# Tuning a minibinder against an HSP90-like ATPase domain

The target is a histidine kinase/HSP90-like ATPase domain-containing protein from Catellatospora methionotrophica.

Target sequence: MSSANLQFSVPAGGQGVRAARDAISAAVRQWGFTDPGWVYEICAVTTELVNNAVCHGGGCRGVALSADDASVTVHVTDSSPAEPRQRPGAYGLAIVAAFARAFDTTRLPAGKRVWATMRPCPAIRA

Starting binder: SVEELIKDAEEKIEELKELLKEAEEEAERLKGKGSDELDNKIERLKYYIYALKKAKKELKEATTEEEIERKSKLVKLLLSINN

The predicted pose of the binder on its target:
């Protein structure tokens, strides 16, 4: 698979976080990223990014995955141009830092996108 | 020091395991009632424990000064969550 994409909306609350995690897990496995530890880690990153968007700032506008031969990037877009800004993300940021190769934010006309690129998924050994 | 960071991480892991045990017992008492907030708390505790264990292991195994500094920063970041 040379590239793949998934995008979906997340309802408010804890059910939305779980739904996002389940969708991510299913998608990356369908795309061939099946190492259990790696799948666990991208689920953790997704959970923290979605939780931050839901809890801190006007809600989660959407979650997207983009994949290529090298790795998968999780994108979470919030719906508010105003940012609350505390440091409530110290917990979530630490988890993302533990598992992602890189992460940052990108400004958008109507808000922002937080993204995290995972380390390469270990190859399936026979 | 690296040794103190590892000790602090181990202590935090045990604290988190106790919190996880308490949350899991509460979930068992609620059998069939469902609590998305409690389930989310349990899962996030599991992620946190996993992250600390992995970061501790990587710090213990680091051999270059650059790796030691980088892995120490990660452990410190994970430990700072508890304010």
């Amino acid at each position: 698979m040379s590239s793949a994409n998934l995008q979906f909306s997340v309802p408010a609350g804890g059910q939305g976080v779980r739904a996002a995690r389940d969708a991510i897990s299913a998608a990356v496995r369908q795309w061939g990223f099946t190492d259990p530890g790696w799948v666990y880690e991208i689920c953790a990153v997704t959970t923290e990014l979605v939780n931050n968007a839901v809890c801190h700032g006007g809600g989660c506008r959407g979650v997207a995955l983009s994949a290529d031969d090298a790795s998968v990037t999780v994108h979470v877009t919030d719906s508010s141009p105003a940012e609350p800004r505390q440091r409530p993300g110290a917990y979530g940021l630490a988890i993302v830092a533990a598992f992602a190769r890189a992460f940052d934010t990108t400004r958008l006309p109507a808000g922002k996108r937080v993204w995290a690129t995972m380390r390469p998924c270990p190859a399936i050994r026979a | 020091s690296v040794e103190e960071l590892i000790k602090d991480a181990e202590e935090k892991i045990e604290e988190l395991k106790e919190l996880l045990k308490e949350a899991e017992e509460e979930a068992e008492r609620l059998k069939g009632k469902g609590s998305d907030e409690l389930d989310n708390k349990i899962e996030r505790l599991k992620y946190y424990i996993y992250a600390l264990k992995k970061a501790k292991k990587e710090l213990k195994e680091a051999t270059t000064e650059e790796e030691i500094e980088r892995k120490s920063k990660l452990v410190k970041l994970l430990l700072s969550i508890n304010n």

All structures here are modelled, and every effect on binding is a prediction drawn from them, not a measurement.

## Helix 3 and the start of helix 2

On a first look, the binder mutation L77Q is predicted to be binding-neutral. L77, in helix 3, rests on target A94, whereas the glutamine only grazes A94 and A97. That hydrophobic contact apparently contributes little, and the starting design remains the template for further mutations.

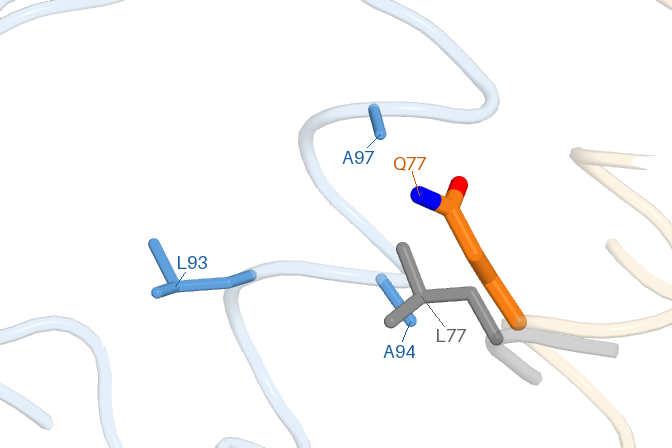
L77Q beside target L93, A94 and A97, with the old side chain gray, the new one orange and target residues blue. The close-ups each come from a single predicted structure, whose polar contacts are dashed; only those that persist from model to model count as bonds in the text.

Against the target, D39E makes for a binder of unchanged predicted strength. Either acid at this helix 2 position forms a salt bridge with target R18, so the extra methylene preserves the chemistry. Binder K54 also settles against target F99, but the candidate is not kept.

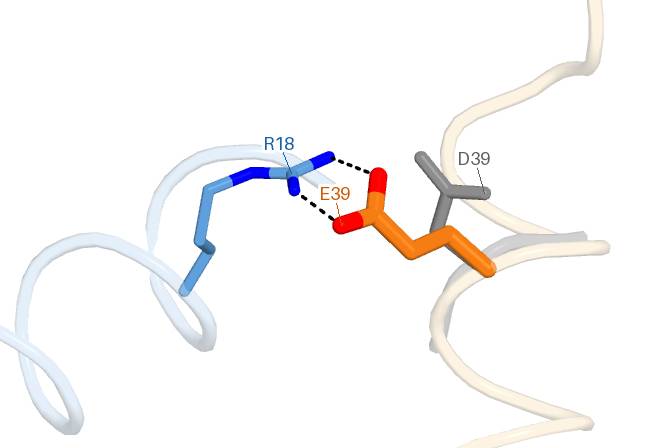
D39E with target R18.

Once D36N/R44N is made, the predicted interaction is undermined. Binder D36 lies against target G14 and Q15, and its replacement finds no steady partner. Binder R44 pairs with target E48 and leans on Y91, both of which the short, neutral asparagine hardly reaches. The lost salt bridge is a plausible cause, though the two mutations cannot be separated.

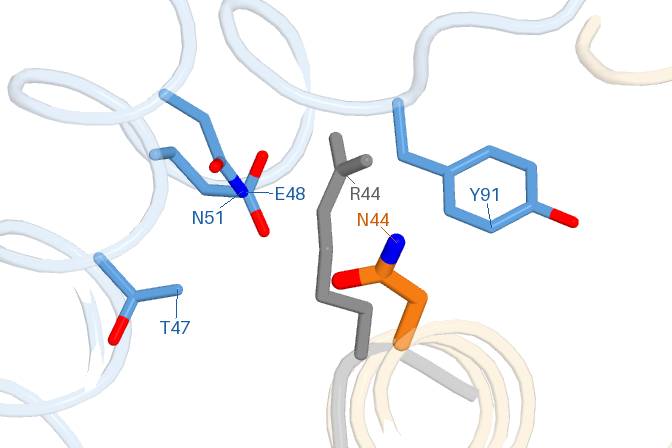
R44N among target T47, E48, N51 and Y91.

## The C-terminal tail and the contacts near target R21

The computed effect of I81V on binding is neutral. In the binder's tail, isoleucine sits on target A94, while the smaller valine lies against Y91. One hydrophobic contact seems to substitute for another, and the template stays as it is.

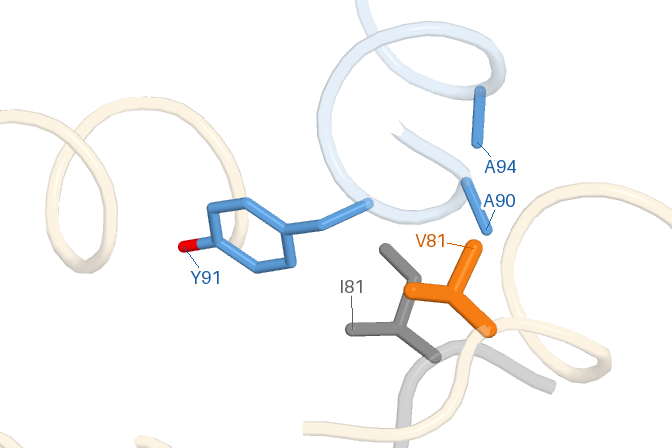
I81V near target A90, Y91 and A94.

For E43M, the prediction is enhanced binding. This helix 2 mutation gives up a salt bridge to target R21, which the methionine only brushes, while binder Y47 gains contact with target C43. Exposed ion pairs often repay little of their desolvation cost, and removing this one may let the nearby tyrosine seat better. E43M enters the template.

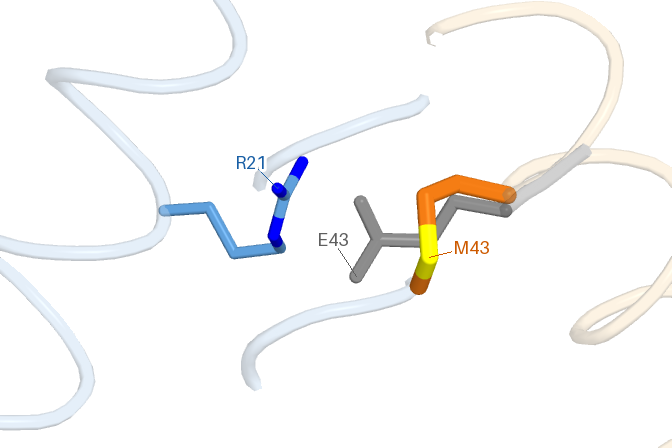
E43M with target R21.

D36Q/N83P appears to leave modelled binding where it was. Binder D36 hydrogen-bonds to the backbone of target Q15, and glutamine bonds to the backbone of both G14 and Q15. At the binder's C-terminus, proline rests on target Y91, which asparagine scarcely met. However, binder D39 loses its salt bridge to R18, and binder K71 comes near the like charge of target R119. Gains and losses may cancel, and neither mutation is retained.

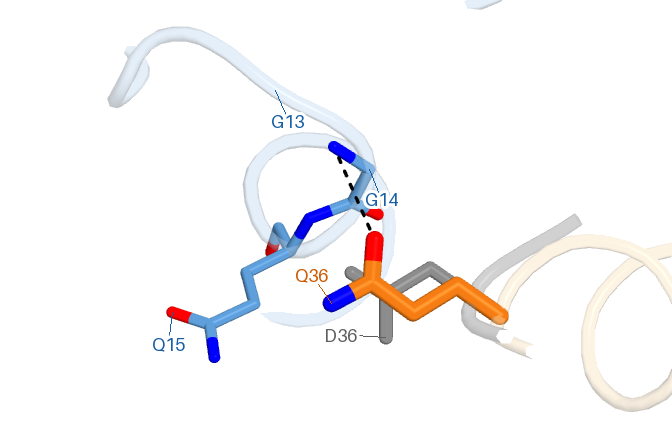
D36Q beside target G13, G14 and Q15.

I81W makes for a binder predicted to be neither better nor worse. In the current template I81 touches target Y91 and A94; tryptophan keeps only A94, and binder R44 shifts its packing from Y91 to E48. With valine also tolerated, the tail seems indifferent to the size of this hydrophobic residue. Isoleucine stays.

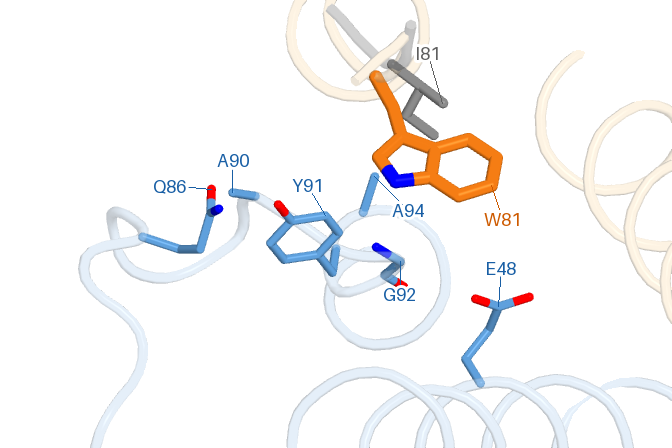
I81W among target E48, Q86, A90, Y91, G92 and A94.

## Helices 2 and 3 across the target's face

With D36N/Y47F/L74Y in place, the modelled interaction is severely weakened. Binder N36 still lies on target G14 and Q15 but lacks the backbone hydrogen bond. F47 keeps the tyrosine's contacts with target Y40, C43, A44 and T47, and adds R21. In helix 3, L74 covers target A97 and A98, whereas Y74 leaves them to hydrogen-bond with R119. A bulky ring may fit that alanine surface poorly, but no mutation here can be blamed alone.

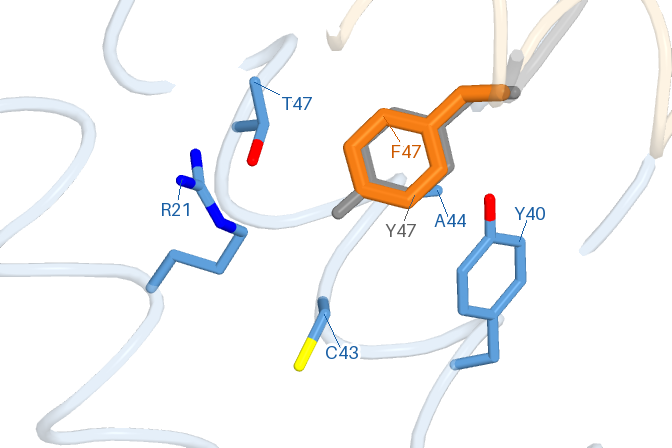
Y47F against target R21, Y40, C43, A44 and T47.

The predicted effect of A51Q is strongly negative. Binder A51 sits directly against target F99, and with glutamine there the complex no longer has a reliable modelled arrangement. The likely reason is steric: a methyl group lets helix 2 approach closely, leaving little room for a long polar side chain. Alanine is kept.

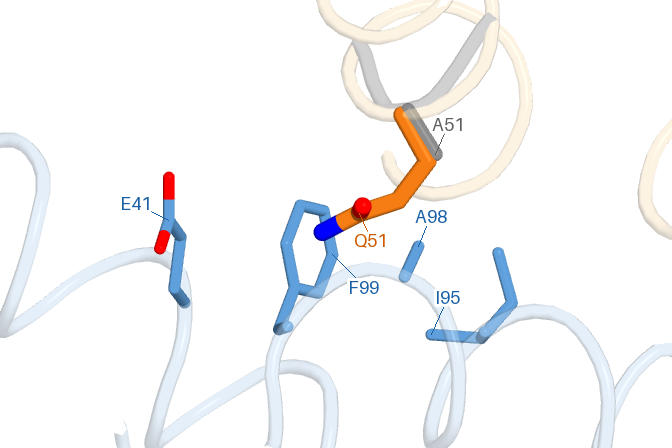
A51Q laid onto the earlier design's pose, with target E41, I95, A98 and F99.

The computed verdict on D39E/S80N is improved binding. Binder D39 pairs with target R18 alone, while E39 now bridges R18 and R21, and binder Y48 picks up contact with target I95. Neither serine nor asparagine at binder position 80 has a steady target contact. Since D39E was neutral earlier, its longer reach may matter only after E43M frees R21, or S80N may help indirectly. Both mutations join the template.

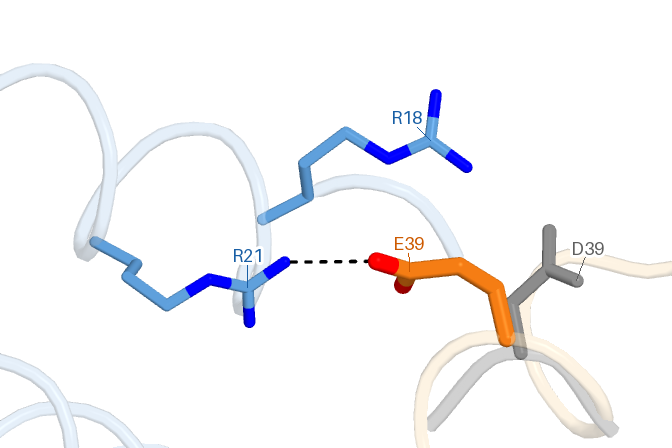
D39E with target R18 and R21.

E39D/R44G/L78K is predicted to hurt binding badly. In the template, E39 holds target R18 and R21, R44 lies along target T47 and N51 while pairing with E48, and L78 covers target A94. The candidate cannot be placed on the target with any confidence, so its new contacts are unknown. Shortening the acid, putting a helix-destabilizing glycine in place of arginine, and adding charge at a hydrophobic contact could each contribute.

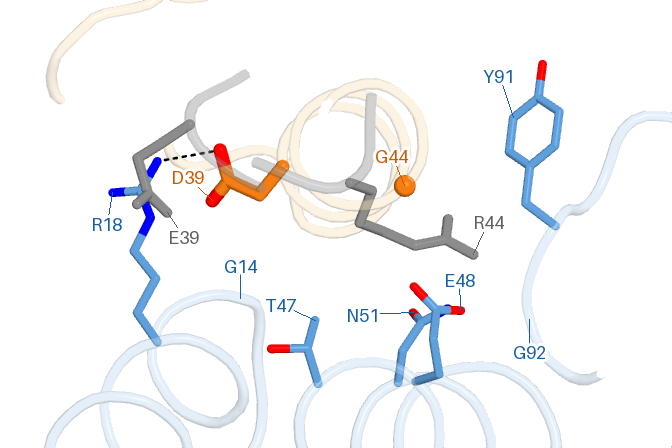
R44G and E39D with target G14, R18, T47, E48, N51, Y91 and G92.

Y48H/Y50R makes for a better binder in the predictions. Binder Y48 touches target Y91 and I95, and the smaller histidine keeps just I95. R50 preserves the tyrosine's packing on target Y40 and F99 but drops its contacts with E41, including a hydrogen bond. Binder K54 trades its E41 salt bridge for packing on F99 and a hydrogen bond to the A98 backbone. Binder L74 gains target A97, while D36 loses its bond to Q15 and L77 its packing on A94.

The binder may be settling more favorably around A98 and F99, with the arginine's aliphatic stem standing in for a ring. The two mutations are carried forward together, and their individual contributions are unknown.

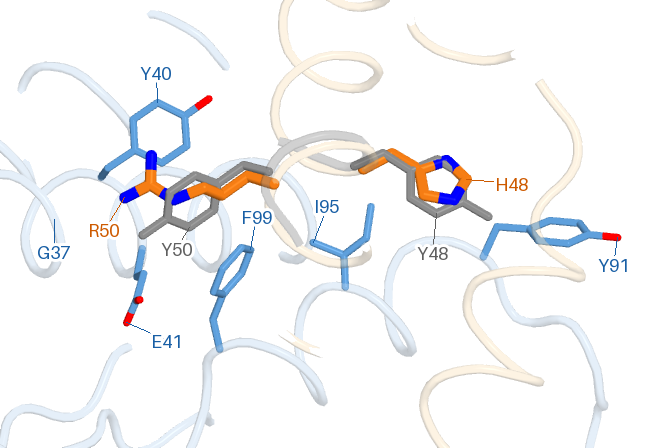
Y50R and Y48H among target G37, Y40, E41, Y91, I95 and F99.

## The flanking positions and the helix 2 contacts

After E37D, the predicted interaction is much the same as the template's. Binder E37 has no steady partner, and aspartate only skims target G14. Binder M43 gains packing on target R21 and binder E58 pairs with R119, but these additions bring no evident benefit, and the mutation is set aside.

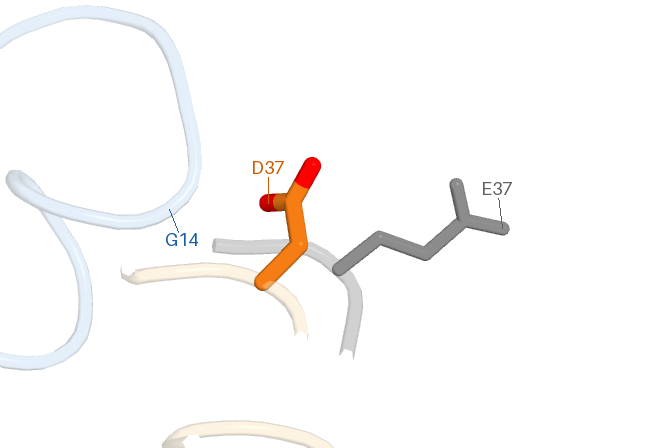
E37D near target G14.

The modelled effect of E18K/L77Q/L79I is positive. Binder positions 18, in helix 1, and 79, in helix 3, have no steady target contact before or after, and residue 77 just grazes target A94 either way. Binder L74 gains packing on A94 as I81 loses it. These contacts do not explain the improvement; since L77Q alone was neutral earlier, an indirect effect on the binder's own packing or charge is possible. All three enter the template.

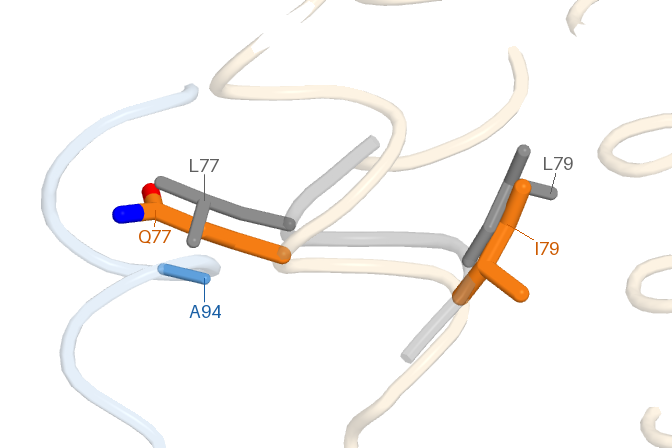
L77Q and L79I with target A94.

The prediction for E39D/Y47F is reduced binding. Binder E39 now pairs with target R21, and the shorter aspartate switches to R18. F47 touches the same target residues as Y47. Binder R50 and K54 gain salt bridges to target E41, but K54 loses its bond to the A98 backbone and binder N40 leaves target V17. Either the shorter acid or the missing hydroxyl could shift helix 2 unfavorably, and the template is unchanged.

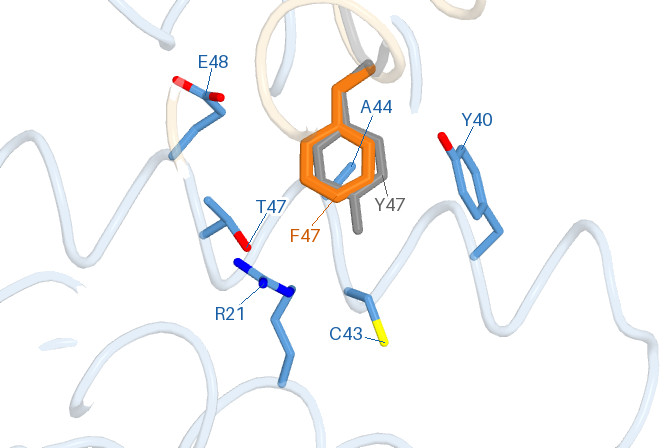
Y47F against target R21, Y40, C43, A44, T47 and E48.

D36W/E39Q also seems to hurt binding in the models. Binder D36 lies on target G14 and Q15 and now pairs with R18; tryptophan retains only G14. Q39 gives up the R21 salt bridge and barely reaches R18. Binder N40, R44 and Y47 lose packing on target V17, T47 and R21, respectively. R50 and K54 again pair with target E41, but that apparently cannot offset removing both acids opposite the arginines. The candidate is dropped.

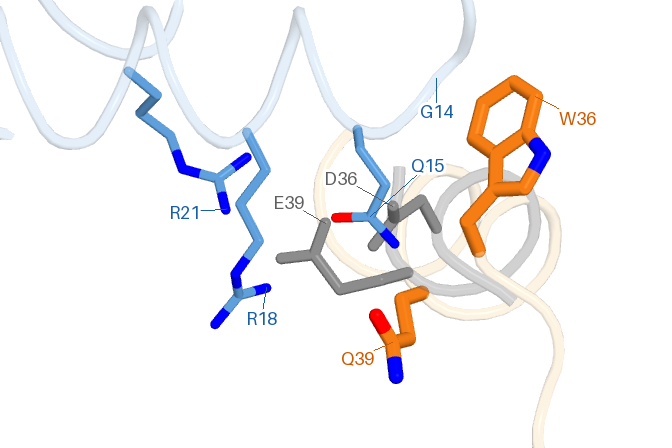
D36W and E39Q with target G14, Q15, R18 and R21.

## What the target wants from a binder

The best design carries E18K/D39E/E43M/Y48H/Y50R/L77Q/L79I/S80N. It is predicted to bind far better than the starting design, with a confidently modelled interface.

Final binder: SVEELIKDAEEKIEELKKLLKEAEEEAERLKGKGSDELENKIMRLKYHIRALKKAKKELKEATTEEEIERKSKLVKQLININN

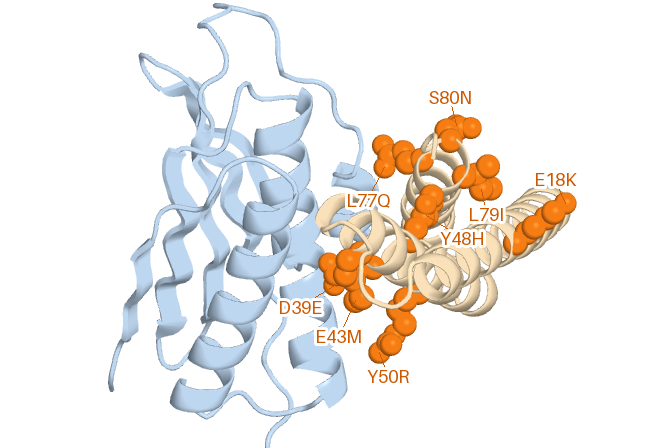
The whole final complex, target pale blue and binder pale orange, with side chains that differ from the start as orange spheres.

The predictions favor acids at the start of helix 2, with binder D36 facing target R18 and the longer E39 reaching R21. Beside them, binder N40 bonds to the target's G14 backbone and touches V17. Position 43 does better with methionine than glutamate. Binder R44 supplies length and positive charge for target E48, and Y47 spreads its ring over target R21, Y40, C43, A44 and T47. Every candidate replacing R44 or Y47 fares worse, though always alongside other mutations.

Around target I95 and F99, the models favor a small residue at binder position 51, flanked by H48 on I95, R50 on Y40 and F99, and K54 on F99 and the A98 backbone. The aliphatic binder residues L74 and L78 cover the target's A94, I95, A97 and A98, while positions 77 and 81 are more permissive.

The clearest thing to avoid is a long polar residue such as glutamine at position 51. Combinations that neutralize both acids, put a bulky ring at 74 or add charge at 78 are also predicted to be poor. Extra salt bridges to target E41 or R119 are no guarantee of improvement; the predictions appear to favor a close fit of the binder's helices over simply adding ion pairs.